The target was a SpoIIAA-like protein from Pseudomonadota. Its binding site comprised an exposed strand edge, a glycine-rich turn leading into a helix, and a largely hydrophobic surface between helices. All structures and binding outcomes described here were predicted computationally, and none was measured experimentally.

The target sequence was: MHQFHPSADDVIAVTVEGQITSADLQALMDRIEQVLSRHPAMHMFIETRSLGTLELAGFGGHLARAIPLLKELRRFGRIAVVADQAWVRAGTRLESALLPFVSYRVYRPEQRDEALAWVTQG

The starting design, a 68-residue minibinder, was: QKGLSEEELYEILRKIREKVAKAIINGDEEAMEEAKELAKEIDESIKIEEVDVPKAYNYFPFLPFFLV

Modelled complex:
Amino acid sequence: MHQFHPSADDVIAVTVEGQITSADLQALMDRIEQVLSRHPAMHMFIETRSLGTLELAGFGGHLARAIPLLKELRRFGRIAVVADQAWVRAGTRLESALLPFVSYRVYRPEQRDEALAWVTQG
Amino acid sequence: QKGLSEEELYEILRKIREKVAKAIINGDEEAMEEAKELAKEIDESIKIEEVDVPKAYNYFPFLPFFLV
Repeated sequence: MHQFHPSADDVIAVTVEGQITSADLQALMDRIEQVLSRHPAMHMFIETRSLGTLELAGFGGHLARAIPLLKELRRFGRIAVVADQAWVRAGTRLESALLPFVSYRVYRPEQRDEALAWVTQG
Repeated sequence: QKGLSEEELYEILRKIREKVAKAIINGDEEAMEEAKELAKEIDESIKIEEVDVPKAYNYFPFLPFFLV
């Protein structure tokens, strides 16, 4: 399940909770492409809650669509991850070490407002 | 035995991750195309409907985790 939140035109703010569905992945990818089509760079606030399972129907197509965006990593500015699950926070820290172009910060739920302030700094 | 088991899915994800890393670090366009072709194989062969997100993330931790 996903919910987009009101944000600046170059910021995507989204909450993902429970099962990650094919519709969730499609909606996020559509939004990323939309923002990148209108702005030279984008920023992301991603809140995750109680992530459980990933739906595999269409997942290969999603990956094939997402992989070319890795050539656009310099267009991703700040990414804030707010996560209630420790494995999400640990994985994001590892990922940030592998991707030096992207500015990651990892937050706990109590720091949600801090994360939003950082991502939207202009 | 046709179709992907959960373990076979994780092996494909690991291979995709390796090719993506080569593509990013070395500017290897061939590795990028190979990664896309491997990703498409998931849909052609998959028999399982879902996987646990923590397990899948161990094999493909790119950001944020399947959502990019």

The binder's first two helices lay against the target from Leu56 to Lys71, and its short strand paired with the backbone around target Leu54. Its third helix met target Trp87 and led into a C-terminal loop rich in hydrophobic residues. Each variant was made from, and compared with, the best design up to that point, called the working design.

The first variant, A39H/K40H/F66L, altered the second helix and the terminal loop. Binder Ala39 had rested against target Leu63 and Ala64, Lys40 against target Ala64, and Phe66 against target Leu54 and Phe59. With these changes made, the binder was predicted to bind far worse. It could not be placed reliably on the target, so no new contacts could be read. Crowding by the histidines or loss of the aromatic ring may have contributed.

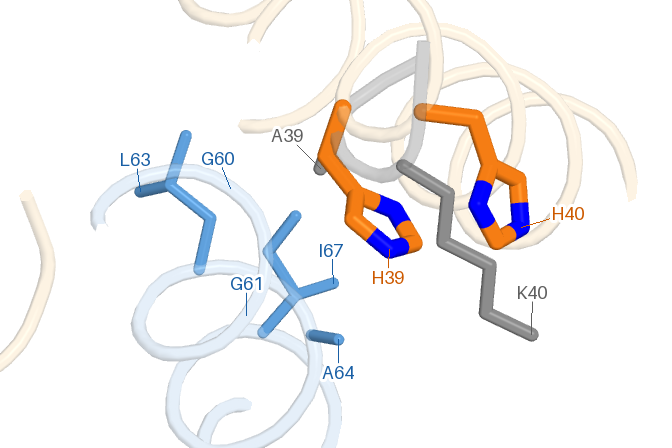
A39H/K40H near target Leu63, Ala64 and Ile67, with old side chains in gray, new ones in orange and target residues in blue. These views use one predicted model apiece and draw its polar contacts as dashes; the text goes by what most predictions agree on, which may be fewer bonds.

P54E replaced a proline in the third helix that lay against target Trp87. The outcome was a more stable predicted complex, and this variant became the working design. Glu54 kept the tryptophan contact, while binder Val53 gained one with target Leu51. No salt bridge appeared, so the benefit plausibly came from releasing the backbone constraint of proline.

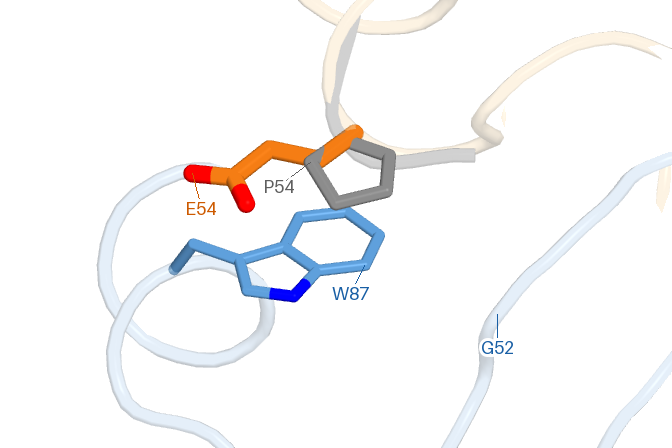
P54E beside target Gly52 and Trp87.

In the binder's strand, E50L replaced a glutamate that hydrogen-bonded to target Gln19 and touched target Thr53. Predicted affinity fell, and the change was dropped. Leu50 lay against target Gln19 and Glu55 without the hydrogen bond. A wholly nonpolar side chain was probably a poor match for these polar neighbours.

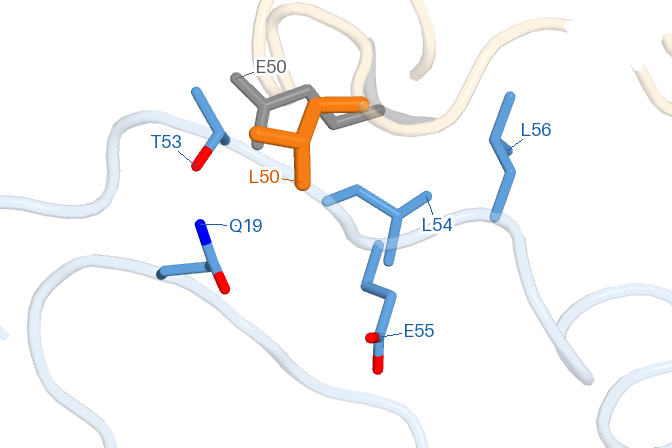
E50L with target Gln19, Thr53 and Glu55.

E54P/F65L/L67I restored the proline and altered the terminal loop. Binder Glu54 had contacted target Trp87, Phe65 target Leu73 and Leu99, and Leu67 target Ile20 and Leu25. Computed binding was down. Pro54 still met the tryptophan, but binder Val53 lost target Leu51. Leu65 only grazed target Leu70, and Ile67 shifted to target Leu25 and Leu28. Reversing the earlier gain probably accounted for some of the loss.

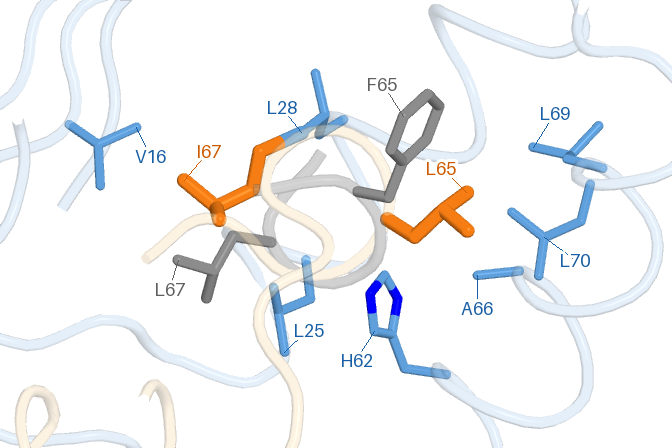
F65L/L67I among target Leu25, Leu28 and Leu70.

Next came I42F/Y57T/L67D. Ile42, in the second helix, had touched target Phe59 and Gly60; Tyr57, in the third, had covered target Trp87 and hydrogen-bonded to the Gly91 backbone; and Leu67 had met target Ile20 and Leu25. Carrying these changes, the modelled complex appeared far less stable than that of the working design. Phe42 added target Leu56, Thr57 kept only the tryptophan, and Asp67 found no lasting partner. Placing a charge at a hydrophobic contact was a likely cost, though it was not tested alone.

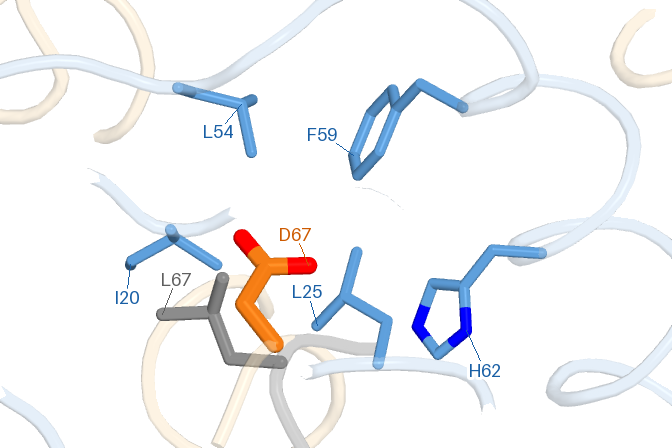
L67D near target Ile20, Leu25 and Phe59.

A23Y/M32L/L63R spanned the first helix, second helix and terminal loop. Binder Ala23 and Leu63 had no consistent contacts, whereas Met32 lay against target Ile67 and Lys71. The binder bearing these changes was predicted to hold the target better, and it became the working design. Tyr23 reached target Leu70 and Lys71, Leu32 added target Leu70 to the methionine's contacts, and Arg63 formed a salt bridge with target Glu95. Both wider hydrophobic coverage and charge pairing could have helped, but their shares could not be separated.

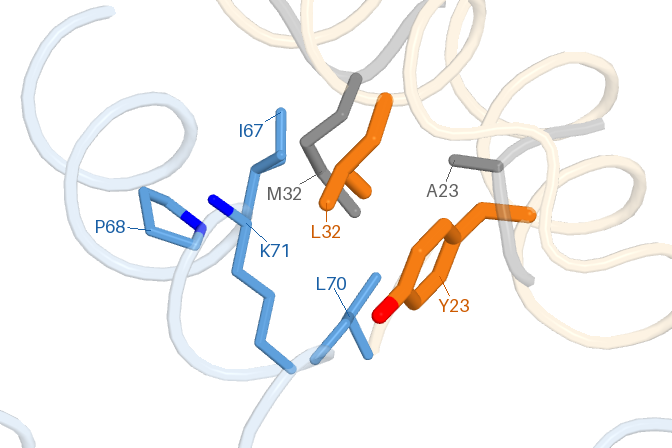
A23Y/M32L against target Ile67, Leu70 and Lys71.

Y23F/I24T/V-shaped packing aside, the following variant was Y23F/I24T/I42V, which trimmed side chains in the first two helices. Binder Tyr23 had touched target Leu70 and Lys71, Ile24 target Leu99, and Ile42 target Gly60. Once these changes were made, the binder was expected to bind worse. Phe23 and Val42 retained their partners, but Thr24 had no steady contact, and binder Phe66 lost a backbone hydrogen bond to target His62. Reduced hydrophobic contact at position 24 was one plausible cause.

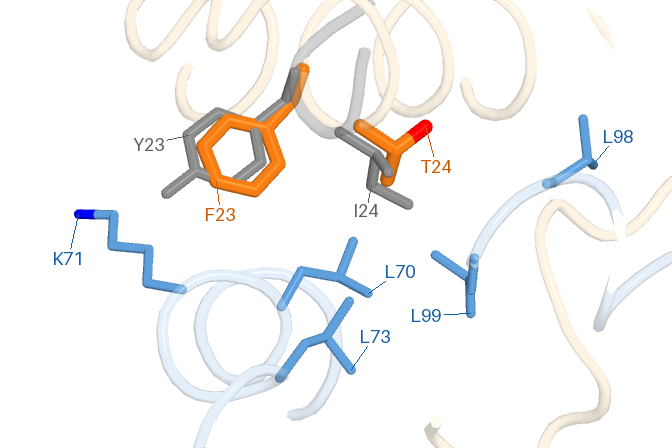
Y23F/I24T near target Leu70, Lys71 and Leu99.

L9Y/L13M/V53I involved first-helix residues Leu9 and Leu13, which touched target Leu56 and Phe59 respectively, and Val53, which sat between target Trp87 and the stretch from Leu51 to Leu54. The changes destabilized the predicted complex. Yet Tyr9 added target Phe59, Met13 target Leu63, and Ile53 target Ile20, while binder Leu67 lost target Leu25. These mostly expanded contacts did not readily explain the decline.

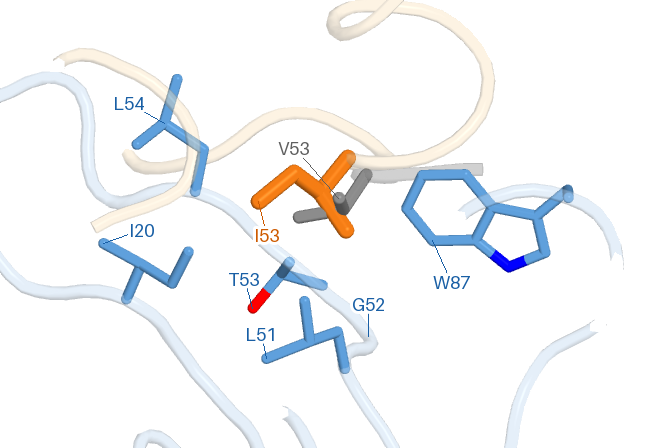
V53I among target Ile20, Leu51, Leu54 and Trp87.

The binder was then modified through A35I/V51Y/Y57S. Ala35, in the second helix, had touched target Ile67, and Val51, in the strand, target Leu54 and Leu56. Tyr57 had lain against target Trp87, Val88 and Gly91 and hydrogen-bonded to target Thr92. Predicted affinity held roughly steady, and the working design was kept. Ile35 retained its partner, Tyr51 preserved the backbone pairing with target Leu54 but no longer packed against it, and Ser57 scarcely reached the tryptophan. Either Tyr57 was dispensable or the other changes offset its loss.

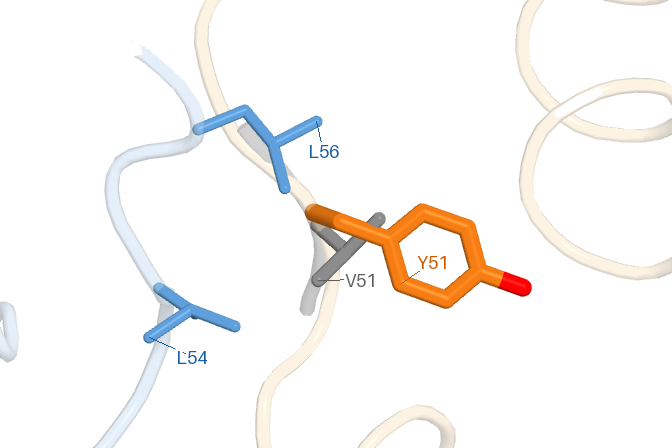
V51Y beside target Leu54 and Leu56.

Y23D/I24Q/P61F replaced binder Tyr23, which met target Leu70 and Lys71, Ile24, which met target Leu99, and the loop residue Pro61, which met target Leu63. Here predicted binding was down. Asp23 formed a salt bridge with target Lys71, Gln24 hydrogen-bonded to the backbone of target Leu70, and Phe61 reached target Leu70 and Leu99. The new polar bonds may not have repaid the lost hydrophobic packing, since polar groups must shed water to form them.

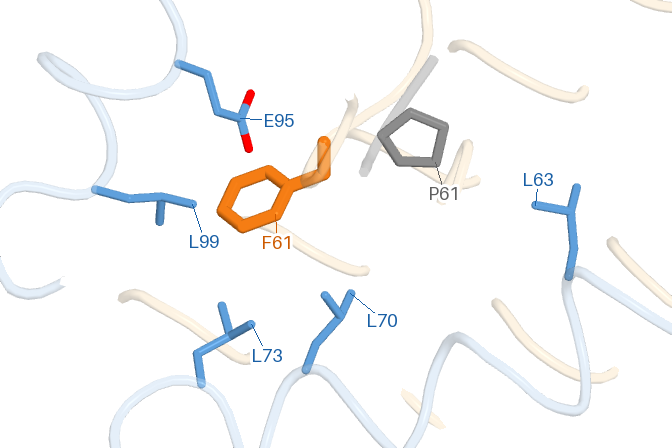
P61F with target Leu63, Leu70 and Leu99.

I48T changed an isoleucine, in the loop before the binder's strand, that rested on target Leu56. With this change, the modelled complex appeared about as stable as before, and the variant was not adopted. Thr48 kept the same contact, suggesting that a smaller branched side chain sufficed there.

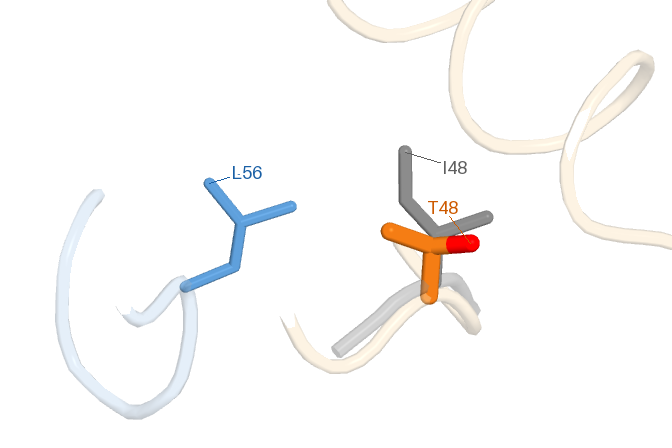
I48T next to target Leu56.

L13R/R63H/L67F replaced binder Leu13, which touched target Phe59, Arg63, which paired with target Glu95, and Leu67, which nestled among target Val16, Ile20, Leu25 and Leu28. This binder was predicted to hold the target far worse than the working design did. Arg13 made no stable contact, His63 touched target Thr92 and Glu95 without a salt bridge, and Phe67 moved to target Ala66, Leu69 and Leu70. The ring may have fitted the leucine's pocket poorly, although any of the changes could have been costly.

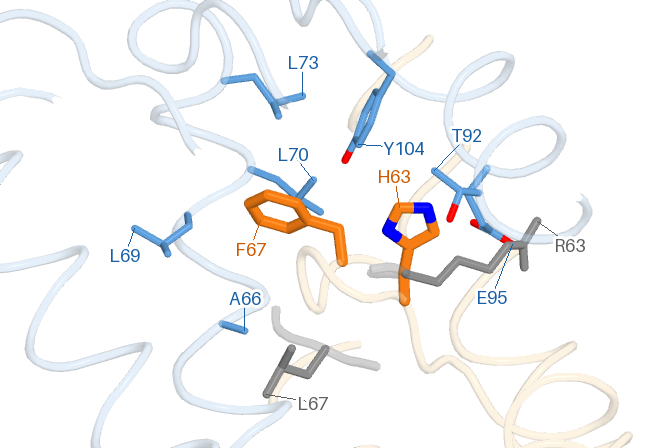
R63H/L67F near target Ala66, Leu69, Leu70, Thr92 and Glu95, with the old binder laid onto the new pose.

V68L lengthened the binder's last residue, which had contacted target Leu54 and Phe59. With leucine in place, the binder was expected to bind about equally well, and valine was retained. Leu68 only brushed target Ile20, Leu25 and Leu63, which suggested that close packing at the very end of the chain mattered little.

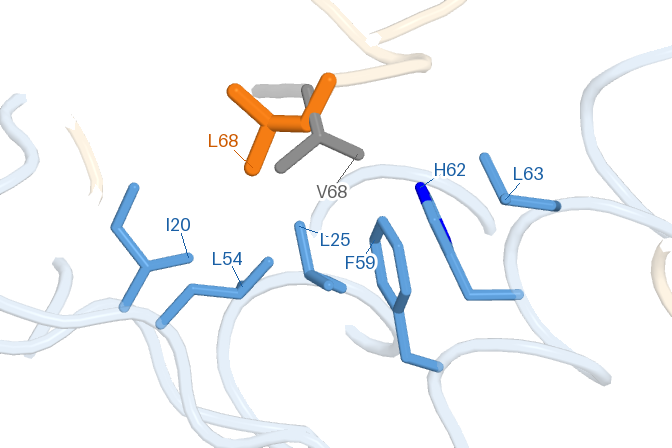
V68L among target Ile20, Leu25, Leu54, Phe59 and Leu63.

A39R/E54R/R63E altered charges at binder Ala39, against target Leu63 and Ala64, at Glu54, against target Trp87, and at Arg63, paired with target Glu95. The outcome was a strongly destabilized predicted complex. Both new arginines kept their predecessors' contacts, with Arg39 adding target Ile67, but Glu63 lost the salt bridge and merely skimmed target Val88. Binder Asp43 also lost its hydrogen bond to target Phe59. Repulsion from target Glu95 and crowding at binder position 39 were both plausible causes.

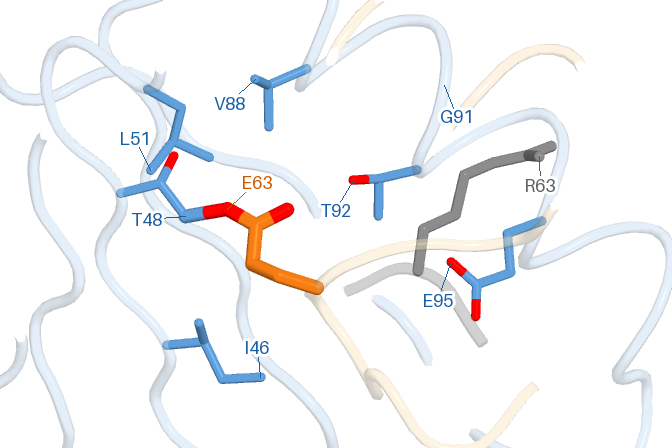
R63E near target Val88, Thr92 and Glu95.

D43I replaced a second-helix aspartate that hydrogen-bonded to the backbone of target Phe59, Gly60 and Gly61. Through this single change, computed affinity fell. Ile43 still touched both glycines but could not bond to them. The carboxylate had probably capped the start of the target helix, where free backbone amides favor a negatively charged acceptor.

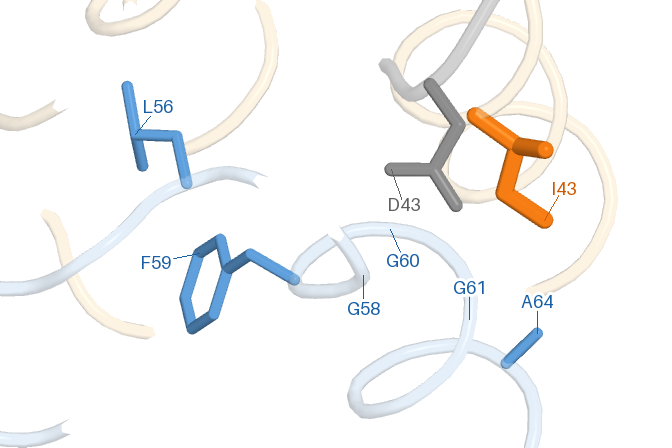
D43I at target Gly58, Phe59, Gly60 and Gly61.

E49L changed the residue just before the binder's strand, whose backbone hydrogen-bonded to that of target Leu56. Predicted binding was essentially flat, and the change was not carried forward. Leu49 made the same bond, as was reasonable for an interaction that did not involve the side chain.

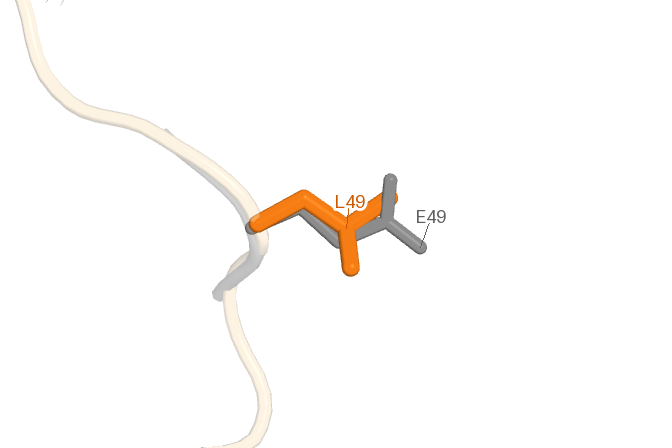
E49L, with no target residue close enough to be drawn.

E50T/E54I/F65L replaced binder Glu50, hydrogen-bonded to target Gln19 and Thr53, Glu54, against target Trp87, and Phe65, among target Phe76, Ile79, Leu99 and Tyr104. Carrying these changes, the modelled complex appeared about as stable as that of the working design, which was retained. Thr50 made only glancing contacts, Ile54 kept the tryptophan, and Leu65 kept target Phe76 and Ile79. A new salt bridge between binder Arg17 and target Glu95 may have offset the losses. The result was also consistent with position 54 needing no negative charge.

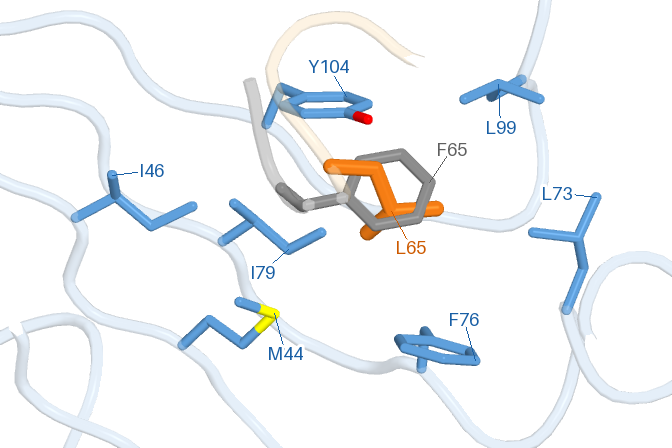
F65L among target Phe76, Ile79, Leu99 and Tyr104.

The best design overall carried A23Y/M32L/P54E/L63R. It was predicted to bind far better than the starting design, and its interface was modelled with confidence.

Its sequence was: QKGLSEEELYEILRKIREKVAKYIINGDEEALEEAKELAKEIDESIKIEEVDVEKAYNYFPFRPFFLV

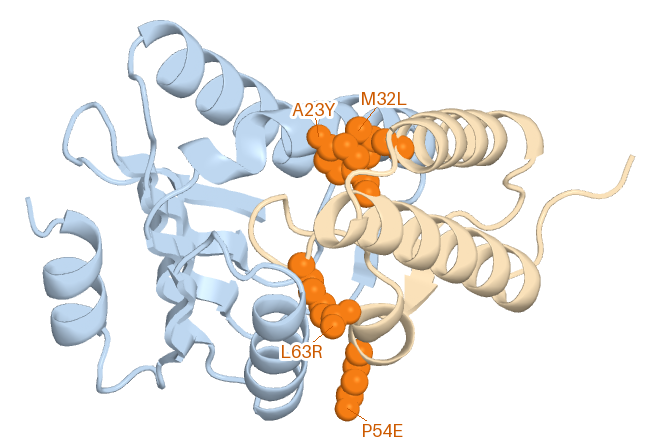
The whole final complex, with the target in pale blue, the binder in pale orange and side chains that differ from the start as orange spheres.

Taken together, the predictions favored broad hydrophobic coverage secured by a few well-placed polar bonds. In the best design, binder Tyr23 and Leu32 covered target Leu70 and Lys71, Ile24 met target Leu99, and Leu9 and Leu13 met target Leu56 and Phe59. The terminal loop set Phe62, Phe65 and Phe66 against nonpolar surfaces and Leu67 in an aliphatic pocket, while its Arg63 paired with target Glu95. Backbone bonds from binder positions 49, 51 and 53 held the target's strand edge.

Single changes gave the clearest support for aspartate at binder position 43, glutamate over proline at 54, and a polar residue over leucine at 50, whereas positions 48, 49 and 68 tolerated the substitutions tried. Less certainly, because the changes came in groups, the predictions favored keeping alanine at 39, arginine at 63 and leucine at 67, and avoiding charged or small polar side chains at the hydrophobic contacts made by positions 13, 23, 24 and 67.